# Reshaping a nanobody against the ATP synthase epsilon chain

The target was the ATP synthase epsilon chain from Elusimicrobiota: MSKKLTLNLITPEKQLISNREADMVVLPALLGEMGILPGHIKTIVQLGMGSLRYKNDGKEEEFAVLGGFAEVLHNVVNVFAEGADLADEIDEEVEKQKIKAVKESLSRKDADIDFELAEIEIKQAIARMKVKKRHM

The starting binder was a nanobody (VHH) of 113 residues: DVQLQASGGGSVQAGGSLRLSCVASQNTSNFYFMGWYRQVPGSQRERVALIIGDGTKYAGSVEGRFTISRDNAKNSIYLQMNNLKPEDSAVYYCRALLDDEYWGQGTQVTVSS

Predicted structure:
Amino acid sequence: MSKKLTLNLITPEKQLISNREADMVVLPALLGEMGILPGHIKTIVQLGMGSLRYKNDGKEEEFAVLGGFAEVLHNVVNVFAEGADLADEIDEEVEKQKIKAVKESLSRKDADIDFELAEIEIKQAIARMKVKKRHM
Amino acid sequence: DVQLQASGGGSVQAGGSLRLSCVASQNTSNFYFMGWYRQVPGSQRERVALIIGDGTKYAGSVEGRFTISRDNAKNSIYLQMNNLKPEDSAVYYCRALLDDEYWGQGTQVTVSS
């Protein structure tokens, strides 16, 4: 009997984690963090923006996840994220510059400025910085 | 930690005006996003007006009648509401984004015929 989960983390652009063993996974579910252990019941989880973590043999890895969903079935955790970043690779200054760029684009008199997309981009940058702060 | 305190609500006749205020516990120039939302009991909270940088955006139902503004010296944002209609009656909430999402406690606006 296996005492491990199998974790996959998939984004539209690439697969960040492929068949990785884990003792536990923490998901950023919409209503709060959700911990998954081996033997967890079948479920589909809607994800917010936040920290995805997993531990394997005393080592922990952390990612920012930017929405999506996860499915848990037979000790396999498949995370289908709208976007994801390794916490160690997040640069707070880069995220601040992304917010600045969005603000500057909204100051132009272009007819096609999408405030709803701008809000999403700002929220994503904030979520990444929050995960980075937690990680450090 | 950020706190937002909304005020300025009240009762007014249709066609009248109100000015809502939202005072933040820190300088409003630090926020990435600020806005006003409103909610009628039994409905979802709806977006009324937003400020991102120097840009503003309004819901179609309030455009031309409402103006969002910011006074960083007073750590405040405002919603000037003119030509009020009974359909504008709701609890109005201010919102800000910084390291997290923050909401004010709401202020009731009631517009009578």
């Amino acid at each position: 009997m296996s005492k491990k989960l199998t974790l996959n983390l998939i984004t539209p652009e690439k697969q960040l984690i492929s068949n990785r063993e884990a003792d536990m996974v923490v998901l950023p579910a919409l209503l709060g963090e959700m911990g998954i252990l081996p033997g967890h019941i079948k479920t589909i989880v809607q994800l917010g923006m936040g920290s995805l973590r997993y531990k394997n043999d005393g080592k922990e890895e952390e990612f920012a996840v930017l929405g999506g969903f996860a499915e848990v079935l037979h000790n396999v955790v498949n995370v289908f994220a709208e976007g994801a970043d390794l916490a160690d690779e997040i640069d707070e200054e880069v995220e601040k510059q992304k917010i600045k760029a969005v603000k500057e684009s909204l100051s132009r008199k272009d007819a096609d400025i999408d405030f709803e997309l701008a809000e999403i981009e700002i929220k994503q940058a904030i979520a990444r910085m929050k995960v980075k702060k937690r990680h450090m | 930690d950020v706190q937002l305190q909304a005020s300025g609500g009240g009762s007014v006749q249709a066609g009248g005006s109100l000015r809502l205020s939202c005072v933040a516990s820190q300088n409003t120039s630090n926020f990435y996003f600020m806005g006003w939302y409103r909610q009628v009991p039994g409905s979802q909270r709806e977006r009324v007006a937003l400020i991102i940088g120097d840009g503003t955006k309004y819901a179609g139902s309030v455009e031309g009648r409402f103006t969002i503004s910011r006074d960083n010296a007073k750590n405040s944002i405002y919603l000037q509401m003119n030509n009020l209609k009974p359909e504008d009656s709701a609890v109005y909430y201010c919102r800000a984004l910084l390291d997290d999402e923050y909401w004010g406690q709401g202020t009731q606006v009631t517009v009578s015929s």

The site lay on a mostly helical stretch near the target's C-terminus, where hydrophobic residues such as Leu106, Phe115, Ile122 and Ile126 sit among charged ones such as Lys103, Glu119, Lys123 and Lys130. The starting nanobody met it with all three CDR loops and part of its framework. Residues are numbered sequentially along each chain, without an antibody numbering scheme.

Every structure and outcome here was computed, and nothing was measured at the bench. Each mutant was built on the running best and compared with it.

## Tyr32→Arg

Replacing Tyr32 in CDR1 with arginine made the modelled interaction much weaker. The tyrosine had rested against the target's Ile99, Ile122 and Ile126, whereas the mutant could not be placed on the target with any confidence. That left no new contacts to inspect, but a positive charge is plausibly a poor match for a hydrophobic patch bordered by the target's Lys103. The starting design remained the running best.

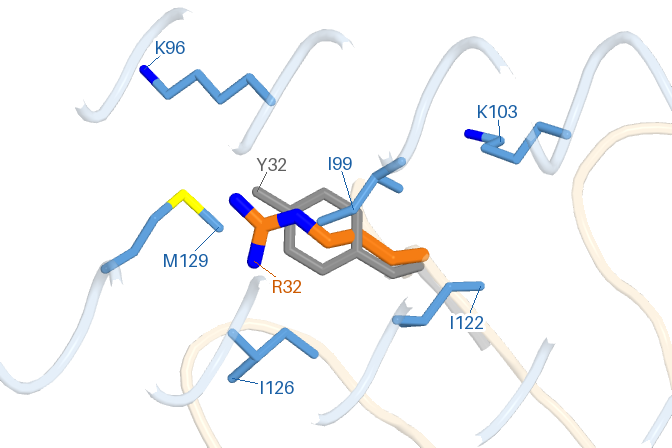
Tyr32→Arg near the target's Ile99, Lys103, Ile122 and Ile126, with the old side chain in gray, the new one in orange and target residues in blue. Here and below, any dashes link polar atoms that lie close in one sampled model; only those that persist from model to model count as bonds in the text.

## Tyr32→Gln

Glutamine at the same position was predicted to be helpful. Gln32 kept the tyrosine's contacts with the target's Ile122 and Ile126 and formed a hydrogen bond to Lys103. Elsewhere, the binder's Lys57 gained a salt bridge to the target's Asp112, and its Glu101 gained one to Lys123.

A neutral amide can accept a hydrogen bond from lysine while the carbons behind it lie against isoleucines. This may explain why glutamine suited the spot better than either tyrosine or arginine. The mutant became the running best.

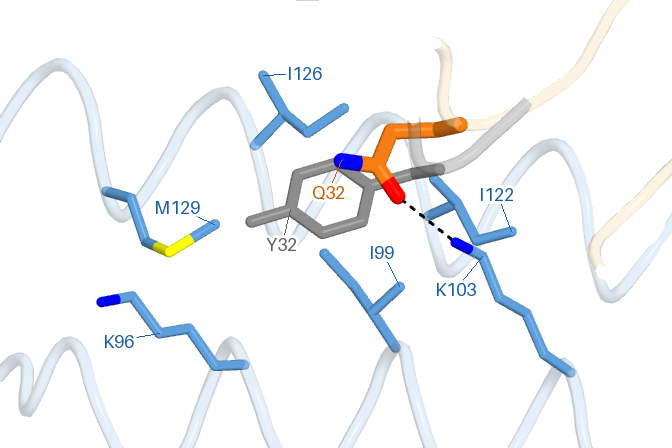
Tyr32→Gln beside the target's Ile99, Lys103, Ile122 and Ile126.

## Gly53→Ser/Leu98→Gly

This pair of changes, in CDR2 and CDR3, was inferior by the score. Position 53 only grazed the target's Lys103 both before and after, and the same was true of position 98 and Ile126. The binder's Lys57 lost its close fit against the target's Asp112.

Such faint contacts explain little. Adding or removing a glycine alters the shapes a loop can adopt, so either change could have acted through the backbone. Neither was kept.

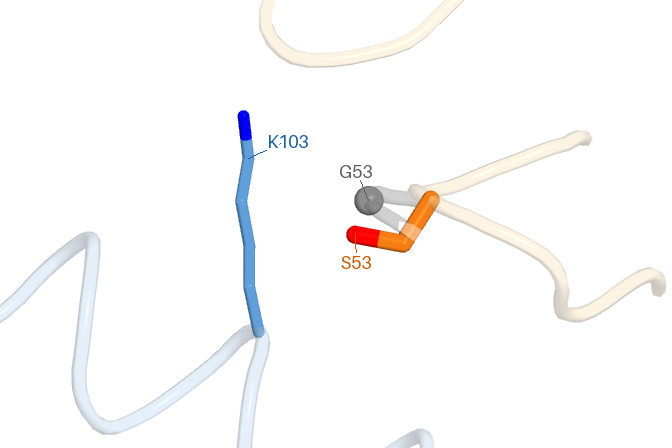
Gly53→Ser next to the target's Lys103.

## Leu50→Ala

The modelled interaction got stronger when Leu50 in CDR2 was trimmed to alanine. Despite its size, Ala50 still touched the target's Phe115, as the leucine had. Its neighbours gained contacts too: framework Arg47 settled against Phe115 and formed a salt bridge with Glu116, while Ile52 reached Ala118.

The leucine may have been too bulky, with a lone methyl group letting the target's aromatic ring sit closer. Ala50 joined Gln32 in the running best.

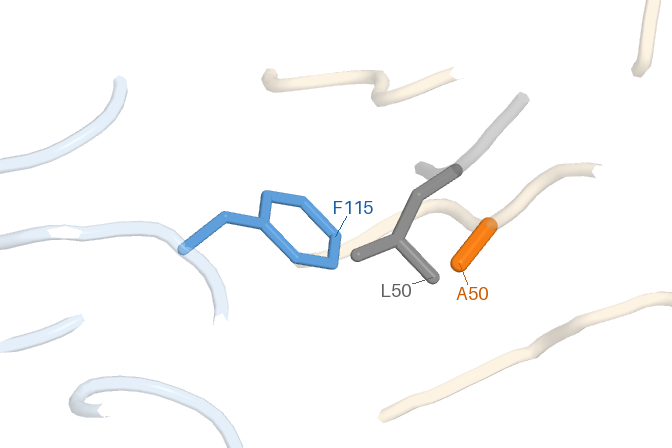
Leu50→Ala with the target's Phe115.

## Glu101→Thr

Swapping Glu101 in CDR3 for threonine was predicted to be harmful. The glutamate had formed a salt bridge with the target's Lys123, which the shorter, uncharged threonine merely brushed. The binder's Gln32 also lost a contact it had with Ile99 in the running best, and Ile52 drew away from Ala118 and Ile122.

These distant losses suggest that the charge pair helped hold the whole nanobody in position. Glu101 stayed.

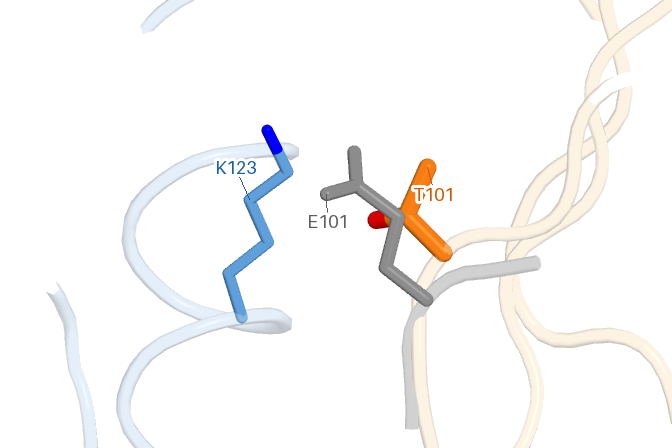
Glu101→Thr beside the target's Lys123.

## Asp54→Asn

The score was essentially unmoved by changing Asp54 in CDR2 to asparagine. The aspartate had only skimmed the target's Ser107, and the asparagine found no lasting partner. A negative charge at this edge of the interface apparently contributed little, and the running best was left as it was.

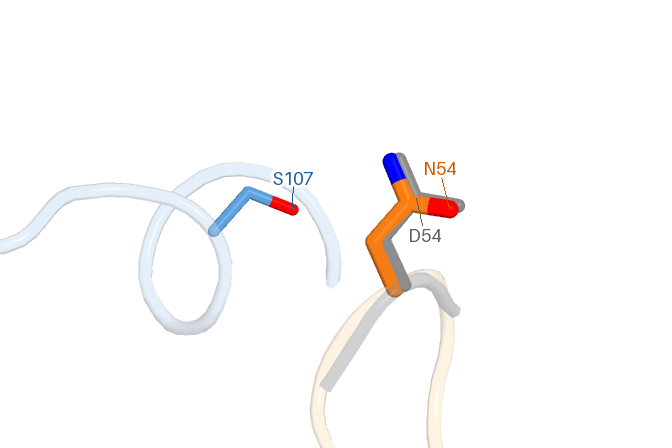
Asp54→Asn near the target's Ser107.

## Gly53→Pro

With proline in place of Gly53, the design was far inferior by the score. The glycine had made only a glancing contact with the target's Lys103, yet the mutant yielded no reliable model of the complex.

Glycine permits backbone angles that other residues resist, while proline is the most restrictive residue of all. CDR2 may need that freedom here, which would also fit the earlier setback with the serine-containing pair. The glycine was retained.

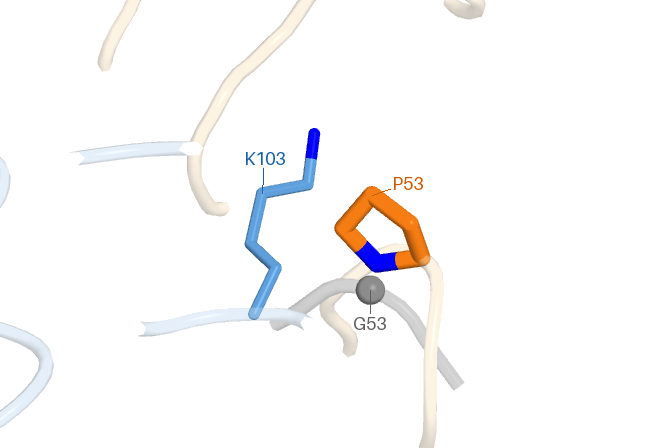
Gly53→Pro near the target's Lys103, with the mutant laid onto the earlier design's pose.

## Phe33→Leu/Leu97→Arg

Together, these changes in CDR1 and CDR3 weakened the modelled interaction. Leu33 lay against the target's Glu119 as the phenylalanine had. Arg97 preserved the leucine's contacts with Lys123 and Ile126, but brought a positive charge close to that lysine.

The binder's Lys57 gained a salt bridge to Glu116, while Arg95 lost its bridge to Glu119. Its Arg47 also parted from Phe115, and Asp100 stopped nestling against Lys130. Repulsion from the target's Lys123 is a reasonable suspect, although losing the aromatic ring at position 33 could also have mattered. Both changes were dropped.

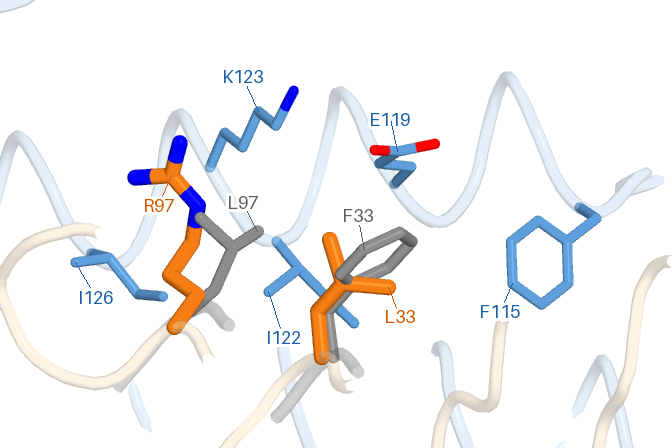
Phe33→Leu/Leu97→Arg among the target's Phe115, Glu119, Ile122, Lys123 and Ile126.

## Asp99→Leu

Leucine at position 99 in CDR3 gave a design that was inferior by the score. The aspartate had lightly touched the target's Ile126 and Lys130, and the leucine added only an equally faint contact with Lys133. The binder's Arg47, Leu97 and Asp100 lost their close fits with Phe115, Lys123 and Lys130, respectively, and Glu101 ended up near the like-charged Glu119.

An acidic residue may suit this lysine-rich end of the helix even without a direct salt bridge. Asp99 was kept.

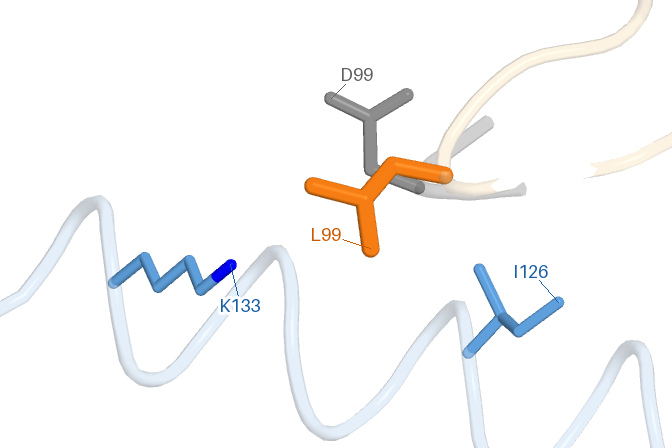
Asp99→Leu near the target's Ile126 and Lys133.

## Phe31→Tyr/Asp99→Tyr

Introducing tyrosines at positions 31 and 99 was predicted to be harmful. In CDR1, Tyr31 remained as marginal to the target's Lys103 as the phenylalanine had been. Tyr99 made a backbone hydrogen bond to Lys130, but the binder's Gln32 lost contact with Ile99, Ile52 with Ile122, and Leu97 with Lys123.

The new hydrogen bond evidently did not make up for the rest. The result fits a preference for aspartate at position 99, though the two changes cannot be separated. Neither was carried forward.

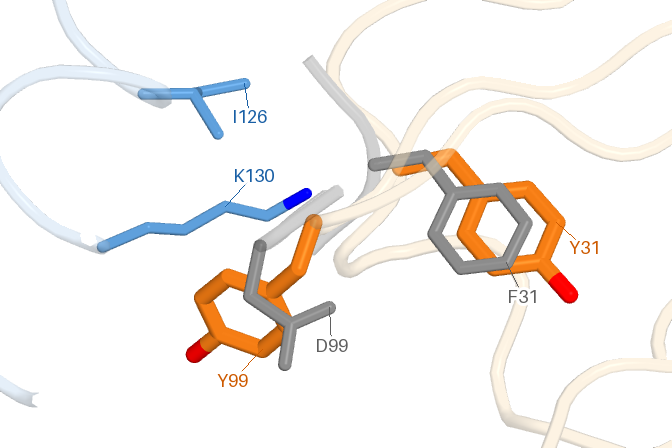
Phe31→Tyr/Asp99→Tyr, shown with the target's Ile126 and Lys130.

## Ile52→Thr

The modelled interaction became far weaker when Ile52 in CDR2 was changed to threonine. In the running best, the isoleucine had sat among the target's Leu106, Phe115, Ala118, Glu119 and Ile122. Threonine touched only Lys103 and Leu106.

The surrounding interface rearranged. The binder's Phe33 picked up Phe115 and Ile122, and Tyr37 formed a hydrogen bond to Glu119, while Gln32 lost Ile122 and Asp100 lost its fit against Lys130. Threonine is branched like isoleucine but smaller and polar, so it probably could not fill this largely hydrophobic hollow. Ile52 stayed in place.

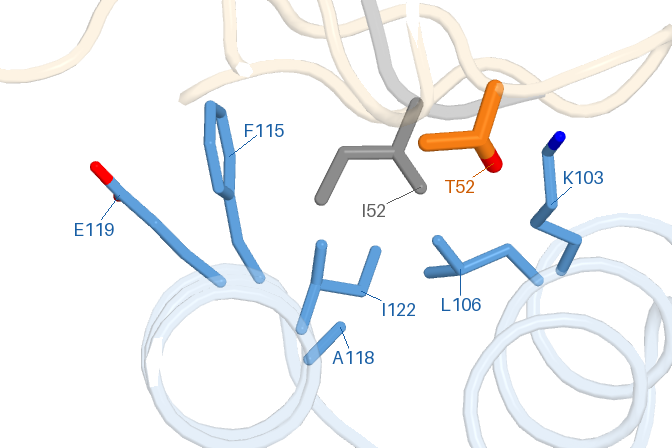
Ile52→Thr among the target's Lys103, Leu106, Phe115, Ala118, Glu119 and Ile122.

## Thr56→Ile

Changing Thr56 in CDR2 to isoleucine was predicted to be harmless, though it brought no gain. Both residues sat at the very fringe of the target's Phe115. The extra hydrophobic surface presumably had too little to lean on, and the running best kept its threonine.

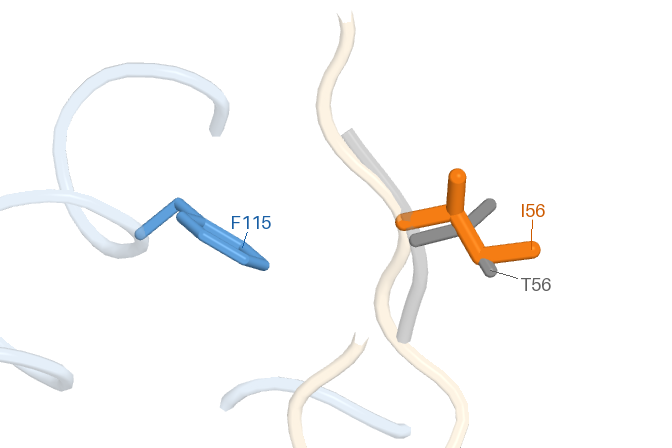
Thr56→Ile beside the target's Phe115.

## Gly55→Ala/Leu97→Phe

This combination of CDR2 and CDR3 changes was superior by the score. Gly55 had hardly reached the target's Phe115, whereas Ala55 fitted against both Phe115 and Leu106. Phe97 covered Lys123 and Ile126, as the leucine had, now with an aromatic ring.

The binder's Phe33 gained contacts with Ile122 and Lys123, and Asp99 made a backbone hydrogen bond to Lys130. In exchange, Gln32 let go of Ile99, and Arg47 of Phe115 and Glu116. Both changes plausibly filled out the hydrophobic interface without adding charge, but neither was tested alone, so the gain belongs to the pair. Both entered the running best.

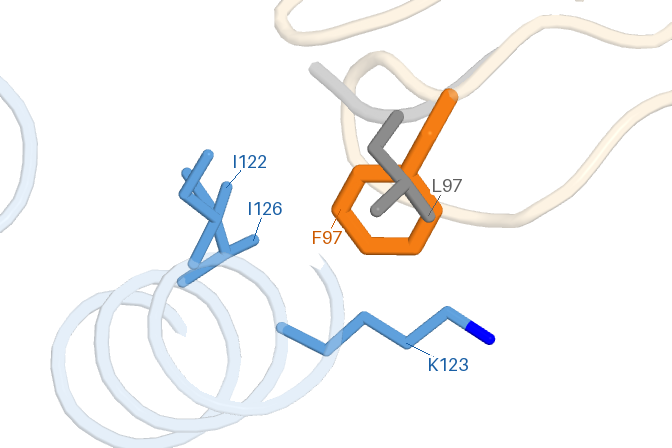
Leu97→Phe with the target's Ile122, Lys123 and Ile126.

## Thr28→Ile

Isoleucine in place of Thr28 left the modelled interaction about as strong as before. This CDR1 position had no persistent contact with the target in either form, so the added hydrophobic group had no evident partner. The change was not adopted.

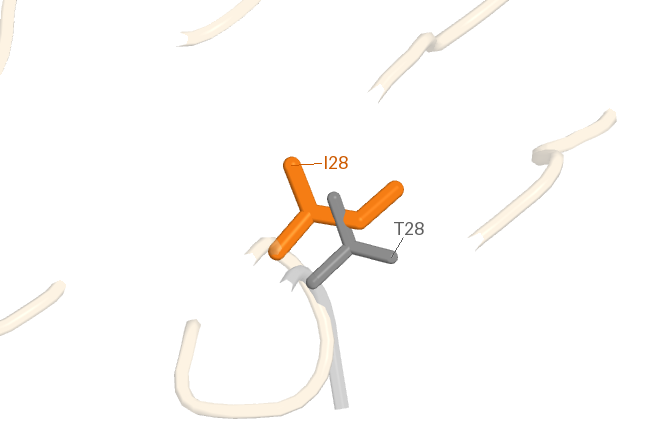
Thr28→Ile, with no target residue close enough to be drawn.

## Thr28→Ile/Ser29→Asp

Pairing the same isoleucine with aspartate at position 29 made no real difference to the score. Neither position engaged the target consistently before or after. The new negative charge was probably too far from the target's lysines to matter, and the running best stood.

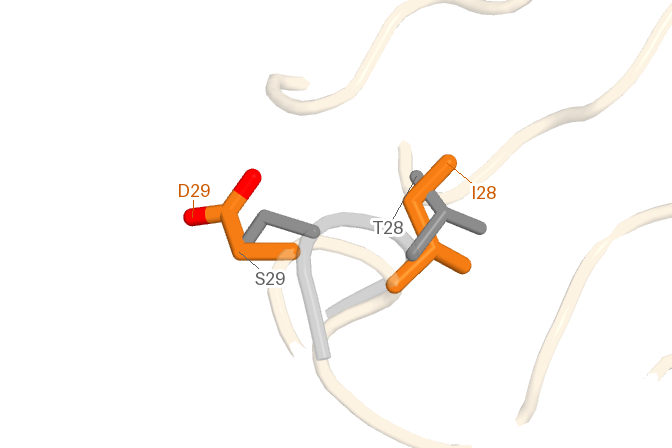
Thr28→Ile/Ser29→Asp, with no target residue near enough to appear.

## The final design

The best design overall carried Tyr32→Gln/Leu50→Ala/Gly55→Ala/Leu97→Phe. It was far superior to the start by the score, although its predicted interface was only moderately confident.

Its sequence was: DVQLQASGGGSVQAGGSLRLSCVASQNTSNFQFMGWYRQVPGSQRERVAAIIGDATKYAGSVEGRFTISRDNAKNSIYLQMNNLKPEDSAVYYCRAFLDDEYWGQGTQVTVSS

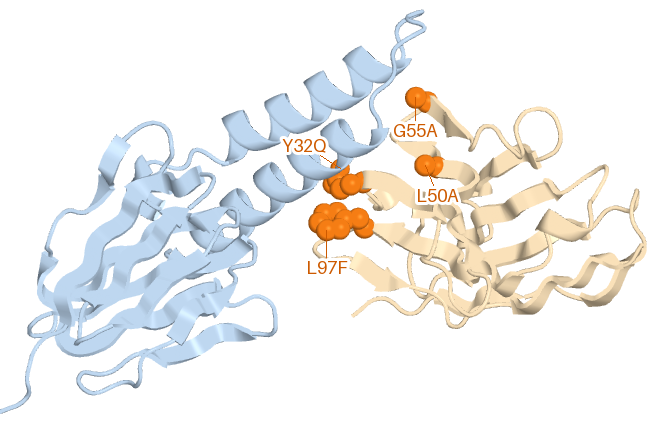
The whole final complex, with the target in pale blue, the binder in pale orange and the side chains that differ from the start as orange spheres.

## What this target wants from a binder

The predictions favor closely fitted hydrophobic side chains over the target's Leu106 and Phe115. On the binder, that means isoleucine at position 52, a small residue at 50 and glycine retained at 53. Along the target's Ile122, Lys123 and Ile126, the best model used Phe33 and Phe97, with the support for Phe97 shared with Ala55 at the other patch. At position 32, the predictions favor a neutral glutamine that can touch the isoleucines while hydrogen bonding to Lys103.

Around this core, they favor complementary charges. The binder's Arg47 and Arg95 paired with the target's Glu119, its Glu101 paired with Lys123, and Asp99 lay beside Lys130.

The models argue against arginine at binder position 32, proline at 53, a smaller polar residue at 52, and removing the acids at 99 or 101. More tentatively, they disfavor adding positive charge beside the target's Lys123. The changes tried at binder positions 28, 29, 54 and 56, which had little or no contact with the target, offered no predicted benefit.